# Designing an antibody Fv against Mesomycoplasma signal peptidase I

The target is a sequence from Mesomycoplasma signal peptidase I, an enzyme that removes signal peptides from exported proteins. The site consists of largely hydrophobic strands bordered by mostly polar loops. All structures and effects on binding described here are computed rather than measured.

Target sequence: MFPTLQHGQKIFINRVKSPKRNDIVAFNYKEIVLIKRILGLPGDKIIVKDNEIYINDKKVATFIKSATFLFDGIVPENKFFAVGDNLENSSDSRDFGFFDLDDVIGIL

Starting Fv: VH: QVQLVESGGGVVRPGRSLRLSCAASGFTFSDYDMNWVRQAPGKGLEWVAYIKSDGSEKYYRDSVKGRFTISRDDSKNTLYLQMNSLRTEDTAVYYCARNNANVKYDGENVNIFAVWGLGTTVTVSS VL: DIVMTQSPLSLSVTPGEPASISCRSSQSALDNNGPNLIDWYLQKPGHSPQLLIYLILIRASGVPDRFSGSGSGTEYTLKISRVEAEDVGVYYCMQSTQYPLTFGQGTKLEIK

In silico complex, binder last:
Amino acid sequence: MFPTLQHGQKIFINRVKSPKRNDIVAFNYKEIVLIKRILGLPGDKIIVKDNEIYINDKKVATFIKSATFLFDGIVPENKFFAVGDNLENSSDSRDFGFFDLDDVIGIL
Amino acid sequence: QVQLVESGGGVVRPGRSLRLSCAASGFTFSDYDMNWVRQAPGKGLEWVAYIKSDGSEKYYRDSVKGRFTISRDDSKNTLYLQMNSLRTEDTAVYYCARNNANVKYDGENVNIFAVWGLGTTVTVSS
Amino acid sequence: DIVMTQSPLSLSVTPGEPASISCRSSQSALDNNGPNLIDWYLQKPGHSPQLLIYLILIRASGVPDRFSGSGSGTEYTLKISRVEAEDVGVYYCMQSTQYPLTFGQGTKLEIK
Repeated sequence: MFPTLQHGQKIFINRVKSPKRNDIVAFNYKEIVLIKRILGLPGDKIIVKDNEIYINDKKVATFIKSATFLFDGIVPENKFFAVGDNLENSSDSRDFGFFDLDDVIGIL
Repeated sequence: QVQLVESGGGVVRPGRSLRLSCAASGFTFSDYDMNWVRQAPGKGLEWVAYIKSDGSEKYYRDSVKGRFTISRDDSKNTLYLQMNSLRTEDTAVYYCARNNANVKYDGENVNIFAVWGLGTTVTVSS
Repeated sequence: DIVMTQSPLSLSVTPGEPASISCRSSQSALDNNGPNLIDWYLQKPGHSPQLLIYLILIRASGVPDRFSGSGSGTEYTLKISRVEAEDVGVYYCMQSTQYPLTFGQGTKLEIK
């Protein structure tokens, strides 16, 4: 049982029910709202290579787009790696890097 | 101020045609996807048709496919609905609705009807 | 086609009391592994519809915070924490997950 926090200040720390892997989230990004699927959460290892996406050394997606980004890193604290469900038509973490968990508006 | 005003409604017999117009003002019309939504007398809302901001995609409810054509003229800031072969079940108030341009999924604008017109009444009766 | 089913279809509420309207989808984007795109609209008597809530839970600009949305899967709820006289009208949920876009049948809210 985790401690109960006071009203007003306690809310977002005790809301450690952050999105889970494979959740679809709505979040703010540069004055627009994006809807993407989370593939990586803090501590996850992300590799994007040869039109494939690996999370913790497991292939989780492939895509056909002509551009392939080299991405090899650990998701930082308070960040997430997310992609659109249509990998061929989405601008997402493959283009912008990690998004901020603080910008998440809700789990859809 | 942002405004949508429909016109072109009227009373017609089945089998005839009408063209609805939706005049837009107070925003950059060419940035927005547009929809038509209708409401039969005493009934709920019913989506009719969609057109993408650049005109490249159009979708229709099944009951109007082949009879209705959505179009837009960005130089006149106007959305159109050409309604051919009208039936009594097409009787409704027709609203144009502007999508929200700042919510995106898979590179496409999400259909969120943030701005609605005043409506124009179409009555199809024998 | 996704059918949106609202409950109740009619609601009579004493001013200052809460109200709750539910919306069930016949099939969700979850069956296709996509997002649930659910919005709520209010049509006041004699007026065009107006957006209240979009993306399940986000209030549109100018909508009072007594309105809130929630839900997941196939079940969605609009809540009004304290009903006021200006809240009368017909409430519609809509799914925009896939074409054709579909509305619920509407819930008429009245003041006792």

Numbering is sequential along each chain and follows no antibody scheme. In the starting model, CDR-H3 of VH pairs backbone to backbone with target V33 and I35, then reaches the target loop around D85 and N86. VL meets target I24 and R37 through CDR-L1, and I35, I105, G106 and L108 through CDR-L2. Each variant is made from and compared with the parent, meaning the best design so far.

## 1. VH D106P and VL L57I

The calculation strongly disfavors VH D106P with VL L57I. In the parent, VH D106 hydrogen-bonds to the backbone of target D85 and N86, while VL L57 rests against target G106. Proline cannot make those side-chain bonds and restricts the loop, which may explain the loss. The variant has no reliable pose, however, and the substitutions cannot be separated.

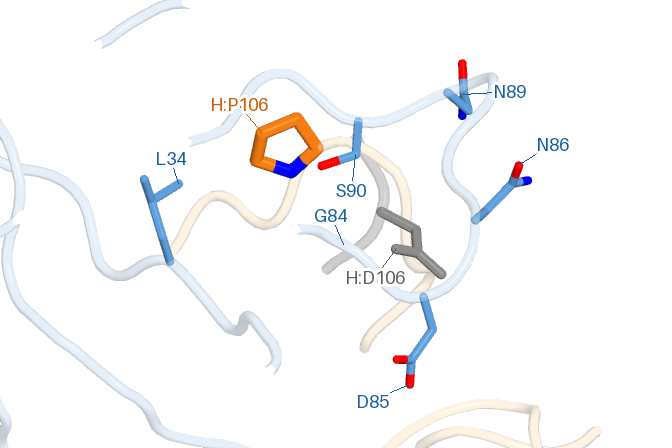
VH D106P laid onto the parent's pose near target D85, N86 and N89, with the old side chain gray, the new one orange and target residues blue. Throughout, dashed lines are the polar contacts of just the one model drawn; the text goes by what most predictions agree on, which may be fewer bonds.

## 2. VH Y105H

VH Y105H leaves predicted binding about the same, so the parent stays. Histidine keeps the tyrosine's packing against target I35 but loses its hydrogen bond to target D85. The backbone bond from VL N33 to target R37 also goes, suggesting that neither bond is essential here.

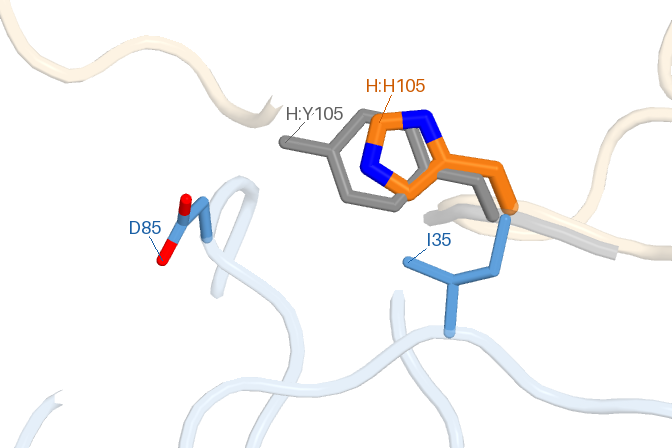
VH Y105H beside target I35 and D85.

## 3. VH D106T/G107T/E108A

Predicted binding is far weaker with VH D106T/G107T/E108A. VH G107 and E108 only graze target N89 in the parent, whereas D106 bonds to the target loop. Threonine may be a poor replacement for that carboxylate, or losing glycine may strain CDR-H3. With no dependable model of the complex, both remain possible.

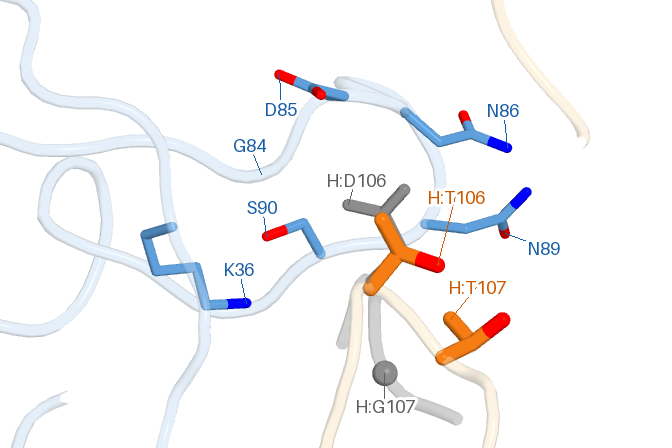
VH D106T/G107T near target G84, D85, N86 and N89.

## 4. VH V103E and VL G34D

Combining VH V103E with VL G34D is heavily disfavored. The parent's valine lies against target V33, and its glycine sits at the fringe of target I24, R37 and D85. The variant cannot be placed with confidence. Plausible costs include burying glutamate against a hydrophobic strand and bringing aspartate near target D85.

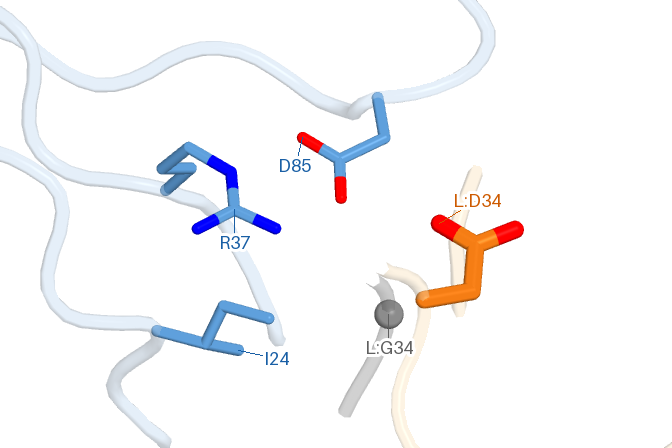
VL G34D with target I24, R37 and D85.

## 5. VH Y105I

With VH Y105I, predicted binding is weaker. Isoleucine still contacts target I35, but the bond to target D85 disappears and the pose shifts. Histidine loses that bond without a penalty, so shape is the likelier cause: a branched aliphatic side chain may fit less well than a flat ring.

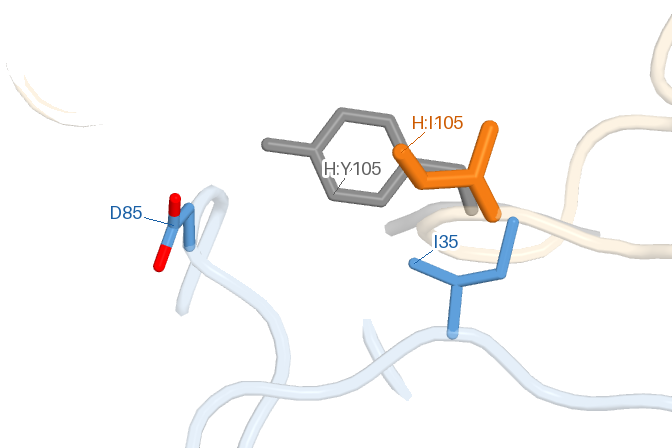
VH Y105I next to target I35 and D85.

## 6. VH D106T and VL P35M

VH D106T plus VL P35M gives much weaker predicted binding. The pair removes both the carboxylate that engages target D85 and N86 and the rigid proline that sits on target I24. No reliable pose emerges. Every variant lacking VH D106 has fared badly so far, though always with other substitutions present.

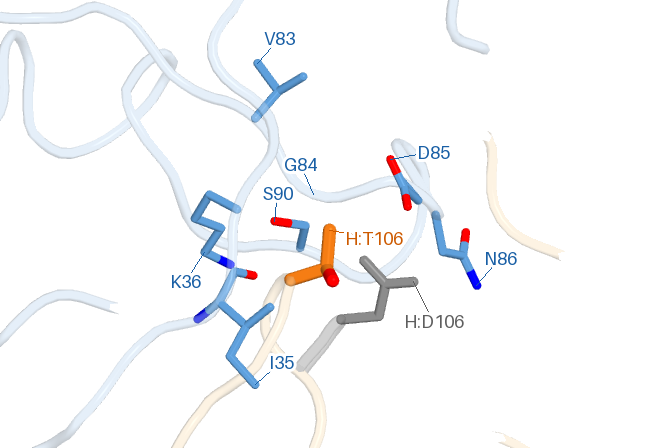
VH D106T superimposed on the parent's pose, near target G84, D85 and N86.

## 7. VH Y105F/E108A and VL G34R

The calculation disfavors VH Y105F/E108A with VL G34R. Phenylalanine retains contact with target I35 but lacks the hydroxyl that bonds to D85. VH A108 makes no steady contact, and VL R34 merely brushes target D85. The pose also moves, and VH D106 loses its bond to the target D85 backbone. That disturbance may explain the result, but it cannot be traced to one substitution.

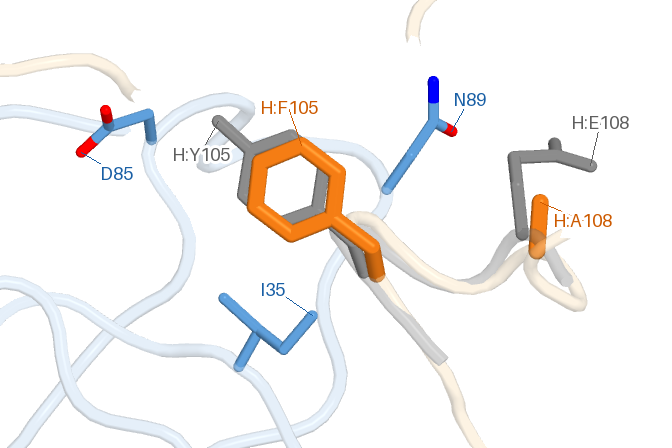
VH Y105F/E108A with target I35, D85 and N89.

## 8. VH V103M

VH V103M alone makes predicted binding far weaker. Valine packs against target V33 from within the stretch of CDR-H3 that pairs with the target strand. Methionine yields no trustworthy pose despite also being hydrophobic. Taken with the earlier glutamate variant, this suggests a need for a compact, beta-branched residue suited to strand geometry.

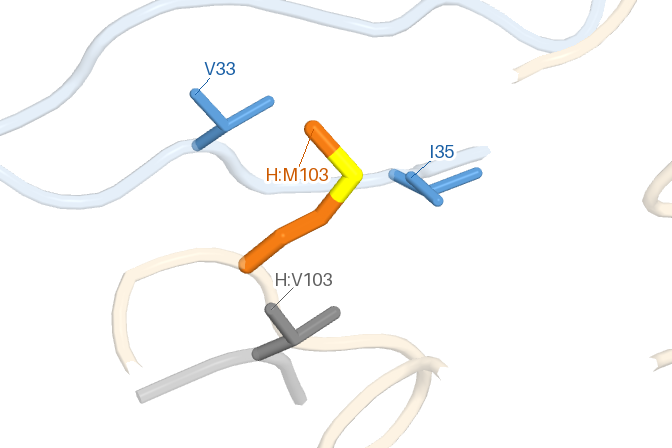
VH V103M beside target V33 and I35.

## 9. VL L57F

VL L57F is favored by the calculation and becomes the new parent. Where leucine contacts only target G106, phenylalanine spreads across I105, G106 and L108. VH V103 also gains packing against target I35. Glycine has no side chain, so target G106 probably offers a flat patch that a ring covers well.

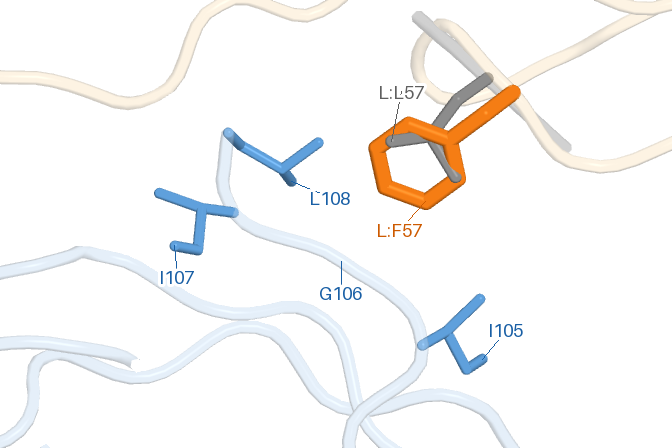
VL L57F with target I105, G106, I107 and L108.

## 10. VH N102R and VL I38V

Predicted binding is essentially unchanged by VH N102R with VL I38V, and the pair is not kept. Arginine makes the same main-chain hydrogen bond to target V33 as asparagine, an interaction that needs no particular side chain. Neither residue at VL 38 steadily touches the target.

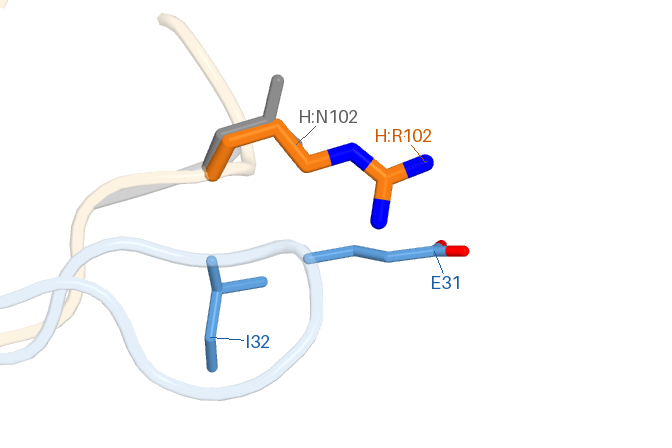
VH N102R near target E31 and I32.

## 11. VH A101S

The calculation is indifferent to VH A101S, so the parent stands. Neither alanine nor serine makes a lasting target contact, which is consistent with the added hydroxyl having little effect.

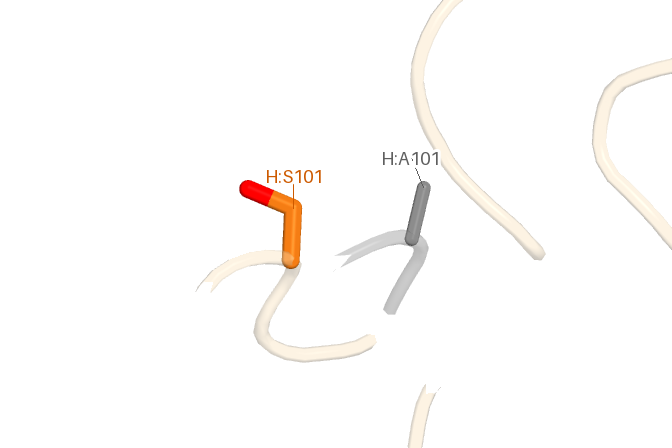
VH A101S, with no target residue close enough to be drawn.

## 12. VH K104I

VH K104I comes out about level with the parent and is not carried forward. Isoleucine preserves the backbone bonds to target V33 and I35 and packs against L34 as lysine does, so the positive charge appears dispensable. VL N36 gains contact with target L108, without evident benefit.

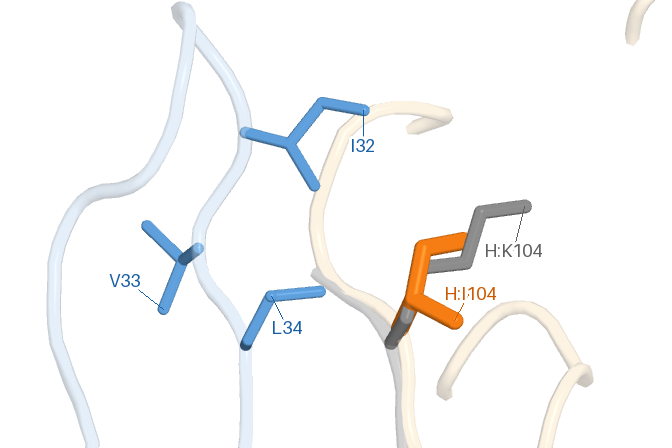
VH K104I alongside target I32, V33 and L34.

## 13. VH Y32N/A101S/N102R

Predicted binding is stronger with VH Y32N/A101S/N102R, and all three substitutions enter the parent. VH R102 keeps the backbone bond to target V33 and now also lies against target E31, hydrogen-bonding to its backbone. Elsewhere, VH D106 gains packing with target G84, and VL N36 with target L108.

Arginine's length and charge plausibly suit the neighborhood of a glutamate, but N102R and A101S have each appeared before without a gain. VH positions 32 and 101 have no steady target contact before or after. Y32N may act indirectly, or the combination may matter; the contacts do not settle it.

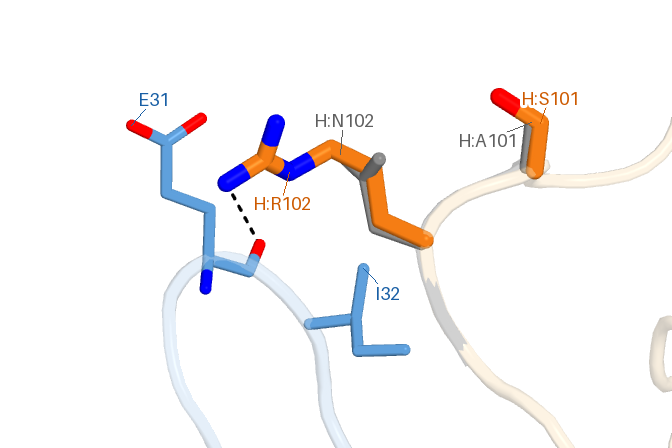
VH A101S/N102R near target E31 and I32.

## 14. VL G34A/F57Y

The calculation favors VL G34A/F57Y, which becomes the parent. Tyrosine keeps the ring on target I105 and G106, trades contact with L108 for I107, and hydrogen-bonds to the I107 backbone. VL I58 gains packing against target V33, while VH Y105 loses its packing with target D85 and VL N36 with target L108.

VL A34, like the glycine before it, only skims target I24. The tyrosine is therefore the likelier contributor, although this variant does not isolate it.

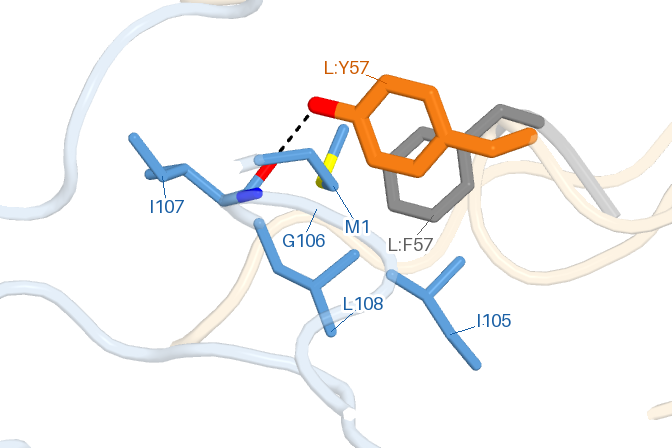
VL F57Y among target M1, I105, G106, I107 and L108.

## 15. VH D106E and VL L37Y

VH D106E with VL L37Y is strongly disfavored. Glutamate keeps the bond to the target D85 backbone but loses the bond to N86 and the packing against D85. VL Y37 packs against target I35 and L108, which leucine hardly reaches, while VL P35 loses contact with I35. The longer acid may fit the loop poorly, or the tyrosine may crowd its neighbors. Conserving charge and adding hydrophobic contact is not enough here.

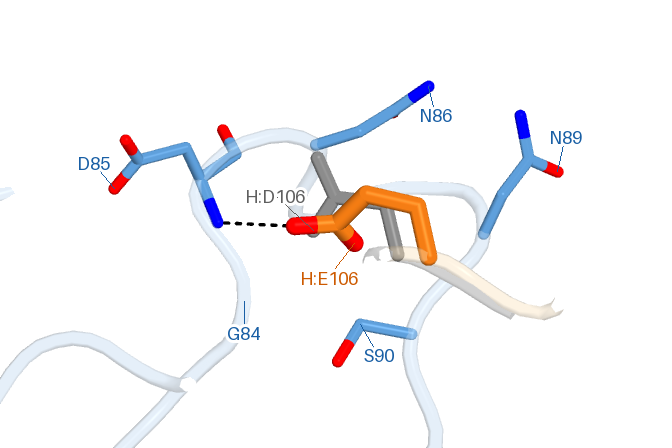
VH D106E with target G84, D85, N86, N89 and S90.

## 16. VL Y57F

The reversion VL Y57F weakens predicted binding, so tyrosine stays. Phenylalanine returns to target I105, G106 and L108, giving up the packing and hydrogen bond at I107, and VL I58 loses contact with target V33. Because VL A34 remains, this comparison isolates the hydroxyl, which probably helps by anchoring the ring to the target backbone.

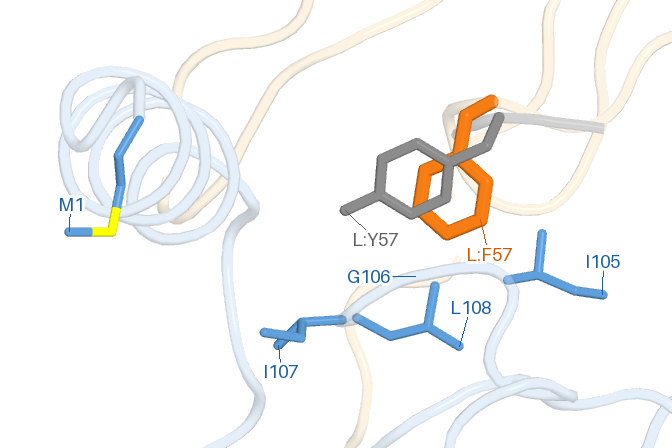
VL Y57F near target M1, I105, G106, I107 and L108.

## The final design and what the target wants

The best design is variant 14, which carries VH Y32N/A101S/N102R and VL G34A/L57Y relative to the start. Its predicted binding is far stronger than that of the starting Fv, and its interface is modelled with confidence.

Final Fv: VH: QVQLVESGGGVVRPGRSLRLSCAASGFTFSDNDMNWVRQAPGKGLEWVAYIKSDGSEKYYRDSVKGRFTISRDDSKNTLYLQMNSLRTEDTAVYYCARNNSRVKYDGENVNIFAVWGLGTTVTVSS VL: DIVMTQSPLSLSVTPGEPASISCRSSQSALDNNAPNLIDWYLQKPGHSPQLLIYLIYIRASGVPDRFSGSGSGTEYTLKISRVEAEDVGVYYCMQSTQYPLTFGQGTKLEIK

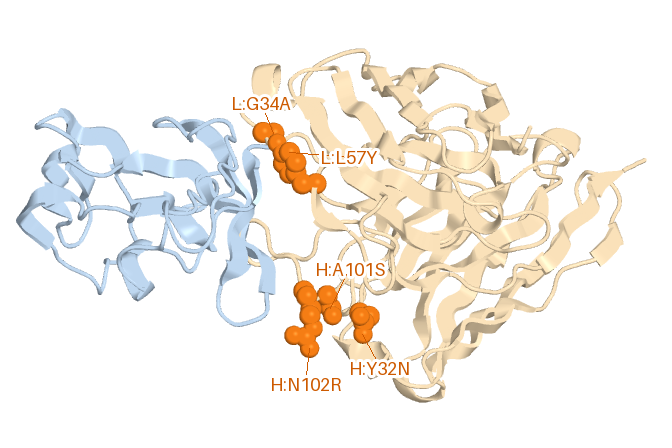
The final complex, with the target pale blue, the binder pale orange and side chains that differ from the start as orange spheres.

The predictions favor a binder that pairs its backbone with target V33 and I35, here through VH 102 and 104. Those positions tolerate the side-chain changes tried, and the contacts of VH R102 with target E31 do not persist in the final model. Between them, VH 103 does best as a compact valine. VH 105 accepts tyrosine or histidine against target I35. Aspartate appears best at VH 106, where it bonds to the backbone of target D85 and N86, though it is never replaced on its own.

On VL, the hydrophobic P35, L55, I56 and I58 cover target I24, V33, I35, I105 and L108. The clearest predicted gain comes at VL 57, from an aromatic ring over target G106, preferably with a hydroxyl that reaches the I107 backbone.

The calculations argue against methionine at VH 103 and isoleucine at VH 105. With less certainty, since the evidence comes from combined substitutions, they also discourage replacing VH D106, putting charge at VH 103 or VL 34, and adding bulk at VL 35 or 37.